Tuning a minibinder against a Planctomycetota phosphoesterase

The target, a phosphoesterase from a Planctomycetota bacterium (possibly just one domain of it): MGQIIGVLSDSHGRWQRTRAAITALASRGATRFVHLGDVGSEQVLDMFAGLEATVVFGNCDDEKPLHRYADFLGIEIKHPVGVVKCGDKRIGVTHGHLPEAIDFLLGEHVDYLLSGHSHEAHDQRVGSTRCMNPGALDRARRFTVLLLEPETGAAEWIEVDECDAL

The starting binder, 81 residues long: MEDELVRIFRERMEEFLRRYRRERVNFREFRNFLRRAYEYFEKNVRSKEQERKARREMFEFRRFIRRNGFFFDRDFFRFDR

The site is a mostly helical patch of the target. It includes W15, R19, I22 and T23, a stretch from E42 to F48 that runs into the loop A49, G50 and L51, and a helical segment with P65, R68, Y69, D71, F72 and L73. Aromatic and aliphatic side chains sit here among charges of both signs.

All structures and effects below come from prediction rather than measurement, so real binding may differ. Each candidate is made from the best design so far and compared with it. At first that is the starting binder, which has no reliable predicted placement on the target.

1. Predicted binding affinity following Y38L and F76W turns out lower. The first mutation swaps an aromatic ring for a branched aliphatic side chain in binder helix 2, and the second enlarges a ring in helix 4. Neither design docks convincingly, so there are no trustworthy contacts to compare, and the loss cannot be assigned to either mutation.

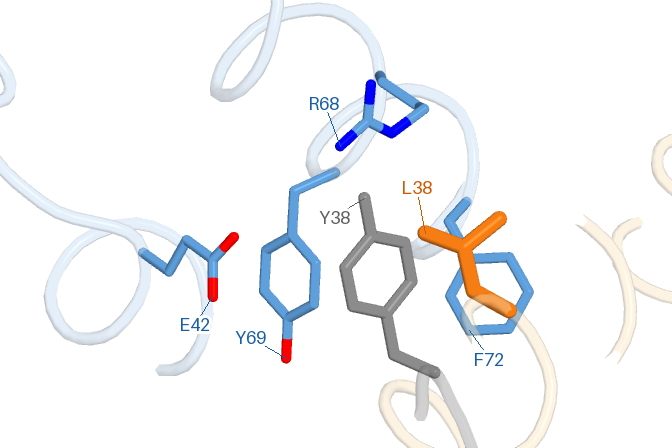
Binder mutation Y38L near target E42, R68, Y69 and F72, with the old side chain in gray, the new one in orange and target residues in blue. The close-ups each come from a single predicted structure, whose polar contacts are dashed; the discussion ignores those that don't recur across predictions.

2. The expected effect of Y38W and F76Y on affinity is detrimental. Both binder positions stay aromatic this time, with a larger ring system at 38 and an added hydroxyl at 76. The binder's placement is still uncertain, so contacts cannot explain the drop, and the starting sequence stays.

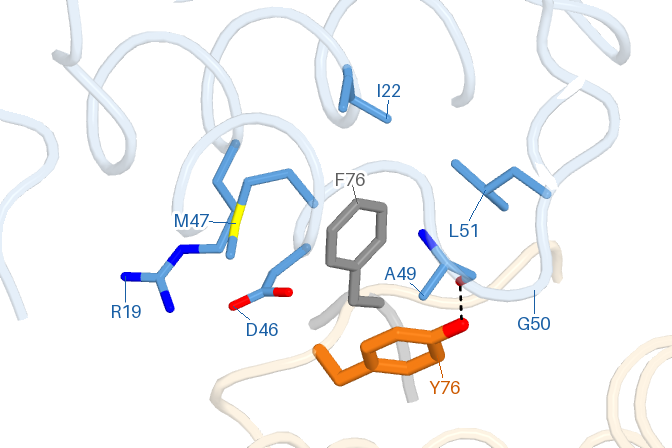
Binder mutation F76Y, shown with target residues including R19, I22, D46 and M47.

3. Under F30D and E51F, predicted affinity for the target goes down. Binder helix 2 trades a hydrophobic ring for a carboxylate, while helix 3 makes the opposite trade. Burying a charge or exposing a ring can each be costly, but without a dependable model of either complex there is no telling whether that happens here.

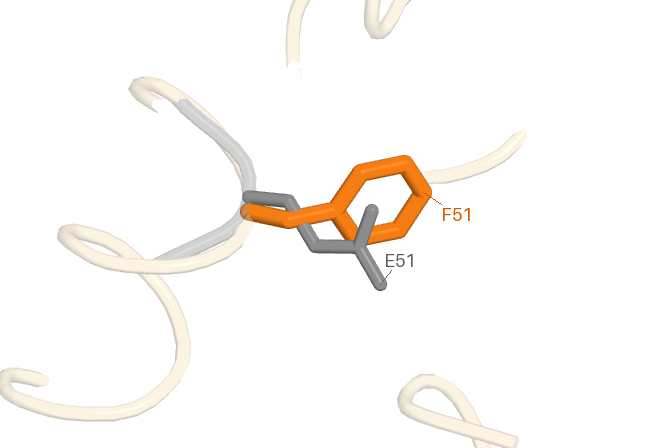
Binder mutation E51F with the two designs superimposed and no target residue close enough to draw.

4. With R31I and L34M, the binder is predicted to bind the target less tightly. Both sit in binder helix 2, where I31 removes a long, positively charged side chain and M34 replaces a branched hydrophobe with a more flexible one. The binding geometry remains unresolved, leaving the cause open.

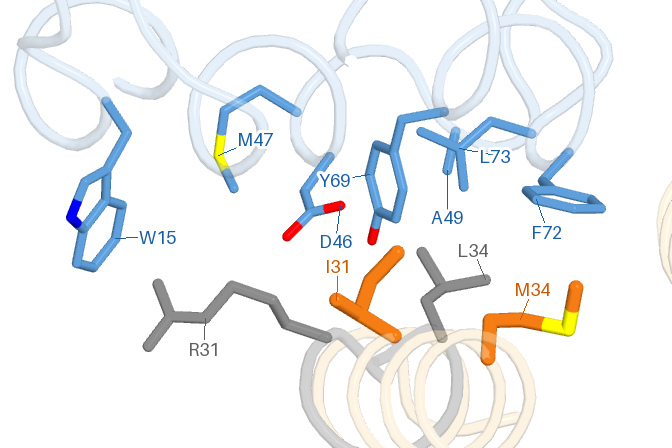
Binder mutations R31I and L34M, shown with target residues including W15, D46, Y69 and L73.

5. Should R31Q and Y38T be adopted, the target is expected to be held more weakly. In binder helix 2, glutamine keeps position 31 polar but neutral, and threonine leaves 38 with much less surface for packing. Again no credible complex emerges to account for the result, and the starting binder is still the best design so far.

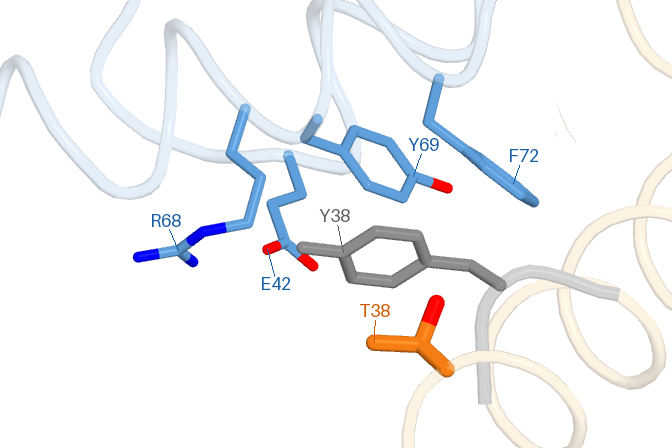
Binder mutation Y38T, shown with target E42, R68, Y69 and F72.

6. Next is R62S, and predicted affinity for the target is greatly improved. The binder now settles into a well-defined position, with S62 in helix 3 resting against target A49. The target loop here, with A49 and G50, offers very little side chain, so a helix can approach closely if its own residue is small. A plausible reading is that the long, charged arginine obstructs that approach, although its own contacts are unknown. R62S is carried forward.

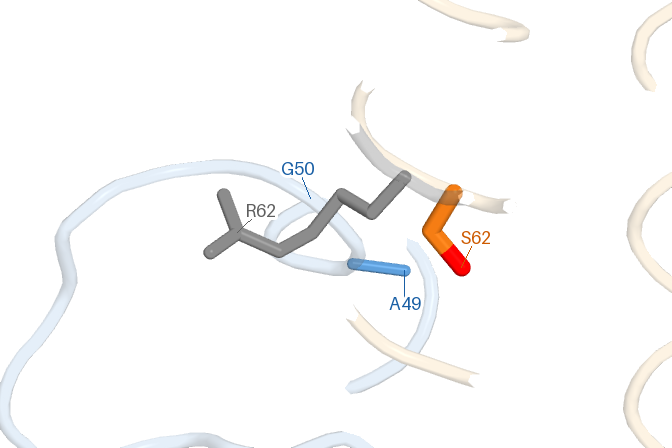
Binder mutation R62S beside target A49 and G50, with the two designs superimposed.

7. Predicted binding affinity following F27N and A37K turns out much lower. Both positions are in binder helix 2. In the best design so far, F27 lies against target M47 and A37 against target F72, while the candidate no longer docks reliably. Asparagine gives up a ring that suits methionine's nonpolar surface, and lysine puts a long, charged side chain where a methyl group meets an aromatic ring. Either could be responsible.

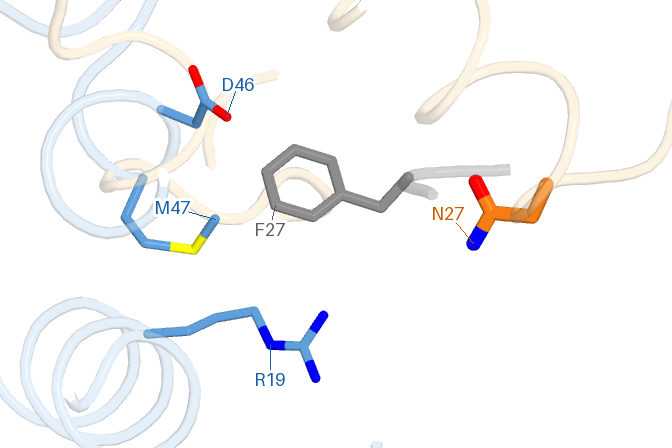
Binder mutation F27N near target R19, D46 and M47, with the two designs superimposed.

8. The expected effect of R31L on affinity is strongly detrimental. Binder R31 in helix 2 lies against target W15 and D46, and with leucine the placement of the whole binder becomes uncertain. Arginine can offer its flat, charged tip to a tryptophan ring and also complement a nearby acid, so its reach and charge probably both matter. The earlier isoleucine and glutamine variants fit that idea, though each came with another mutation.

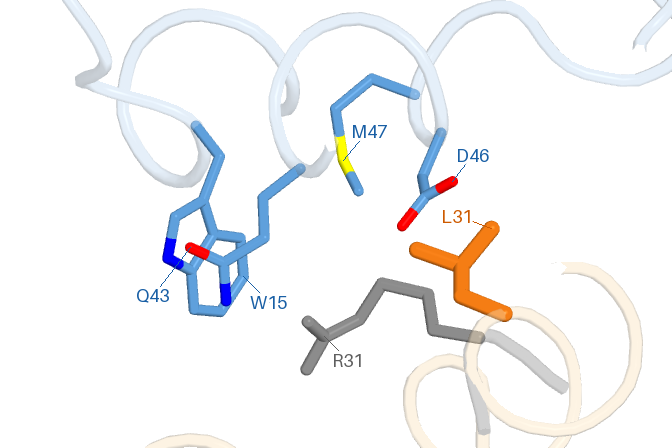
Binder mutation R31L near target W15, Q43, D46 and M47, with the two designs superimposed.

9. Under F27P, predicted affinity for the target goes down sharply. The binder ring that leans on target M47 is gone, and so is any convincing docked position. Proline also lacks a backbone NH and restricts the backbone, which may disturb helix 2. Since the asparagine candidate also loses the ring, the missing packing surface is a reasonable common explanation.

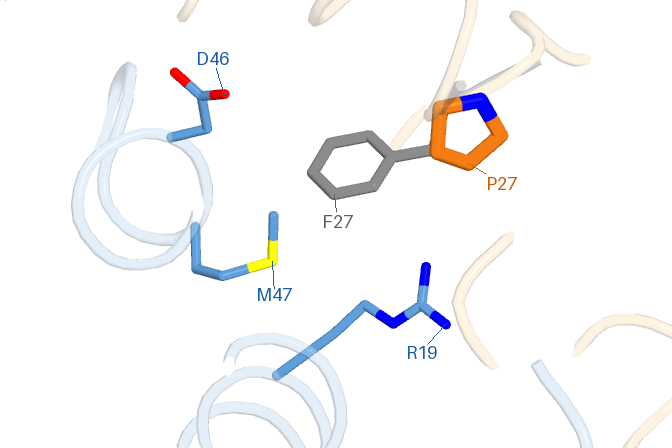
Binder mutation F27P near target R19, D46 and M47, with the two designs superimposed.

10. With Y38H, the binder is predicted to bind the target far less tightly. Binder Y38 in helix 2 nestles against target R68, Y69 and F72. Histidine still reaches Y69 and F72 but loses R68. The smaller, more polar ring seems to cover this patch less well, and it is a poorer partner for arginine's positive charge. Tyrosine stays.

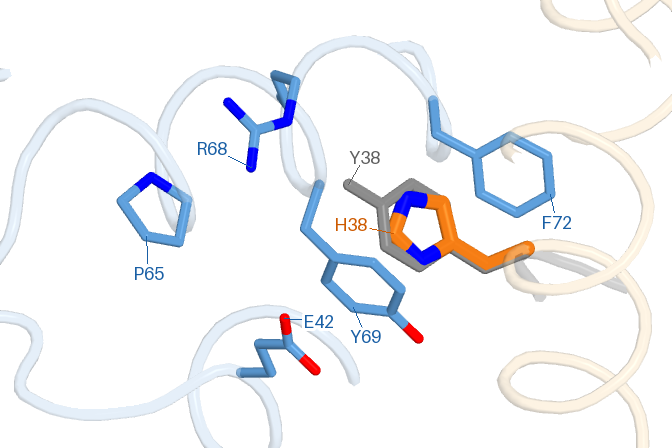
Binder mutation Y38H, shown with target residues including R68, Y69 and F72.

11. Should F30V be adopted, the target is expected to be held much more weakly. Binder F30 in helix 2 only grazes target A49, yet the valine candidate has no dependable placement. So faint a contact does not explain so large a loss. The ring may support the binder's own fold, which would also fit the aspartate result in candidate 3, but that is an inference.

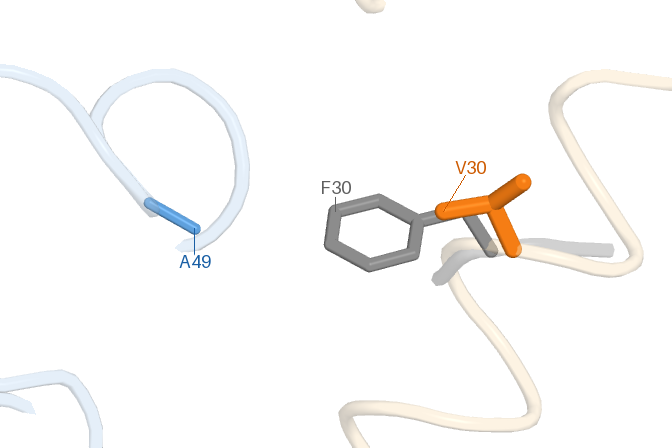
Binder mutation F30V near target A49, with the two designs superimposed.

12. Next is Y38I, and predicted affinity for the target is much worsened. Binder Y38's contacts with target R68, Y69 and F72 give way to an unresolved complex. Isoleucine is hydrophobic, but it is shorter, has no flat face and branches close to the backbone. Together with the histidine result, this suggests that tyrosine's particular size and shape count. The leucine, tryptophan and threonine candidates agree, though they are weaker evidence, being paired mutations in an undocked design.

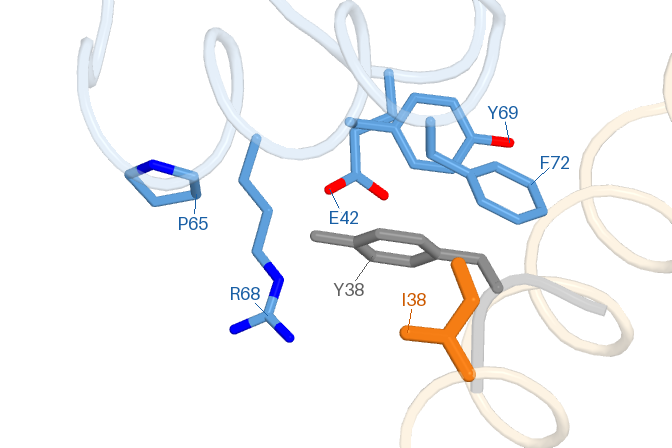
Binder mutation Y38I, shown with target residues including R68, Y69 and F72.

13. Predicted binding affinity following F27Y and M58L turns out higher. Binder Y27 in helix 2 keeps the contact with target M47, extends to W15, Q43 and D46, and makes a hydrogen bond to D46. Unlike asparagine or proline, it preserves the ring while adding a polar tip suited to a carboxylate. In helix 3, L58 keeps methionine's contact with target F72 and also reaches L73, a good hydrophobic match.

   The neighbors adjust too. Binder R31 stops packing against target D46 but gains a salt bridge to target E42 and a hydrogen bond to Y69, and the binder's own F72 picks up target R19. Both mutations look useful, but neither is tested alone, so the credit belongs to the pair. Both are carried forward.

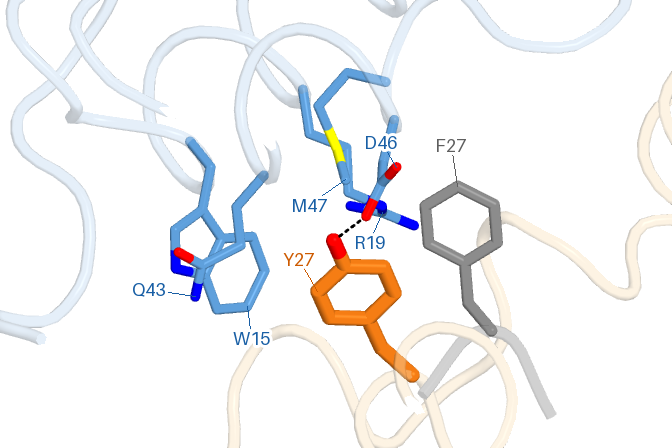
Binder mutation F27Y, shown with target W15, R19, Q43, D46 and M47.

14. The expected effect of R55K and R81N on affinity is beneficial. Binder K55 in helix 3 retains arginine's salt bridge to target D71 and its contact with target F72, but gives up the packing against D71 and the hydrogen bond to that residue's backbone. Binder position 81, at the C-terminus, makes no lasting contact with the target as either residue. The binder's F72 also loses touch with target R19. These contacts do not explain the gain, and it cannot be split between the mutations. The pair joins the best design so far.

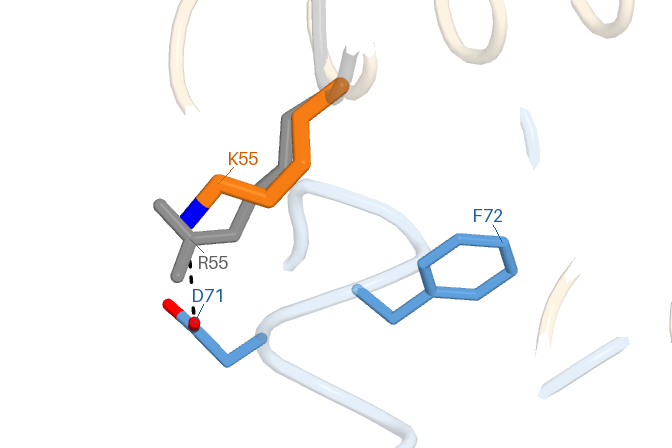
Binder mutation R55K, shown with target D71 and F72.

15. Under F72Y and F76I, predicted affinity for the target goes down steeply. Binder F72 sits in a loop and packs against target T23, whereas Y72 only brushes R19 and T23. In helix 4, F76 has a glancing contact with target R19 that isoleucine does not maintain. The added hydroxyl may keep the ring at 72 from seating, or losing the ring at 76 may loosen this end of the binder. Neither mutation is kept.

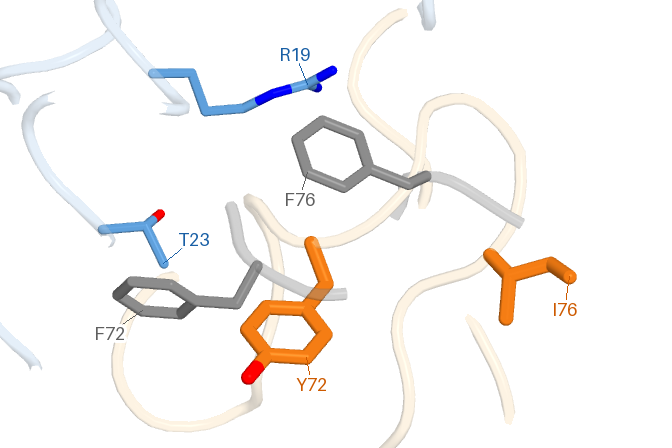
Binder mutations F72Y and F76I, shown with target R19 and T23.

The overall best is candidate 14, which carries F27Y, R55K, M58L, R62S and R81N. It has a well-defined modelled interface and is predicted to bind far better than the starting binder.

Its sequence: MEDELVRIFRERMEEFLRRYRRERVNYREFRNFLRRAYEYFEKNVRSKEQERKAKRELFEFSRFIRRNGFFFDRDFFRFDN

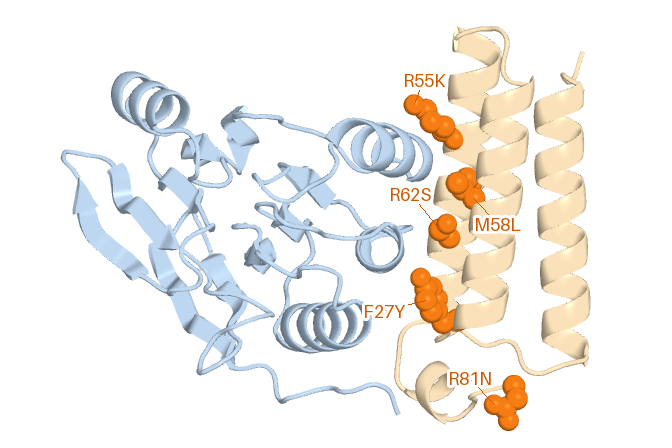
The whole final complex, with the target in pale blue, the binder in pale orange and the side chains that differ from the start as orange spheres.

So what does this target want? The predictions favor an interface carried by binder helices 2 and 3, with a small residue at 62 facing the target's A49 loop. Serine there is the one mutation that gives a large predicted gain by itself. Nearby, binder F59 and R63 lie along the same loop, and R66 makes hydrogen bonds to the backbone of target M47 and A49.

They also favor nonpolar cover for target F72, supplied by binder F9, Y38, F41, L58 and the stem of K55, with L34 and L58 against target L73. Position 38 does best with tyrosine, which spans target R68, Y69 and F72. Position 27 appears to need a ring against target M47, and tyrosine there adds a hydrogen bond to D46. At the edge, the binder's F72 rests on target T23.

Around that packing, the model pairs opposite charges: binder R31 with target E42 and D46, binder R35 with target E42, binder K55 with target D71, and binder E42 with target R68. Of these, R31 has the most direct support from the mutations. Binder E51 remains close to the like charge of target D71, but its only replacement, in candidate 3, does not show whether removing it helps.

The predictions argue against arginine at 62, losing the ring at 27, replacing R31 with a shorter neutral residue, and swapping out Y38. They also warn against trimming rings such as F30 just because they hardly meet the target, and against combining F72Y with F76I.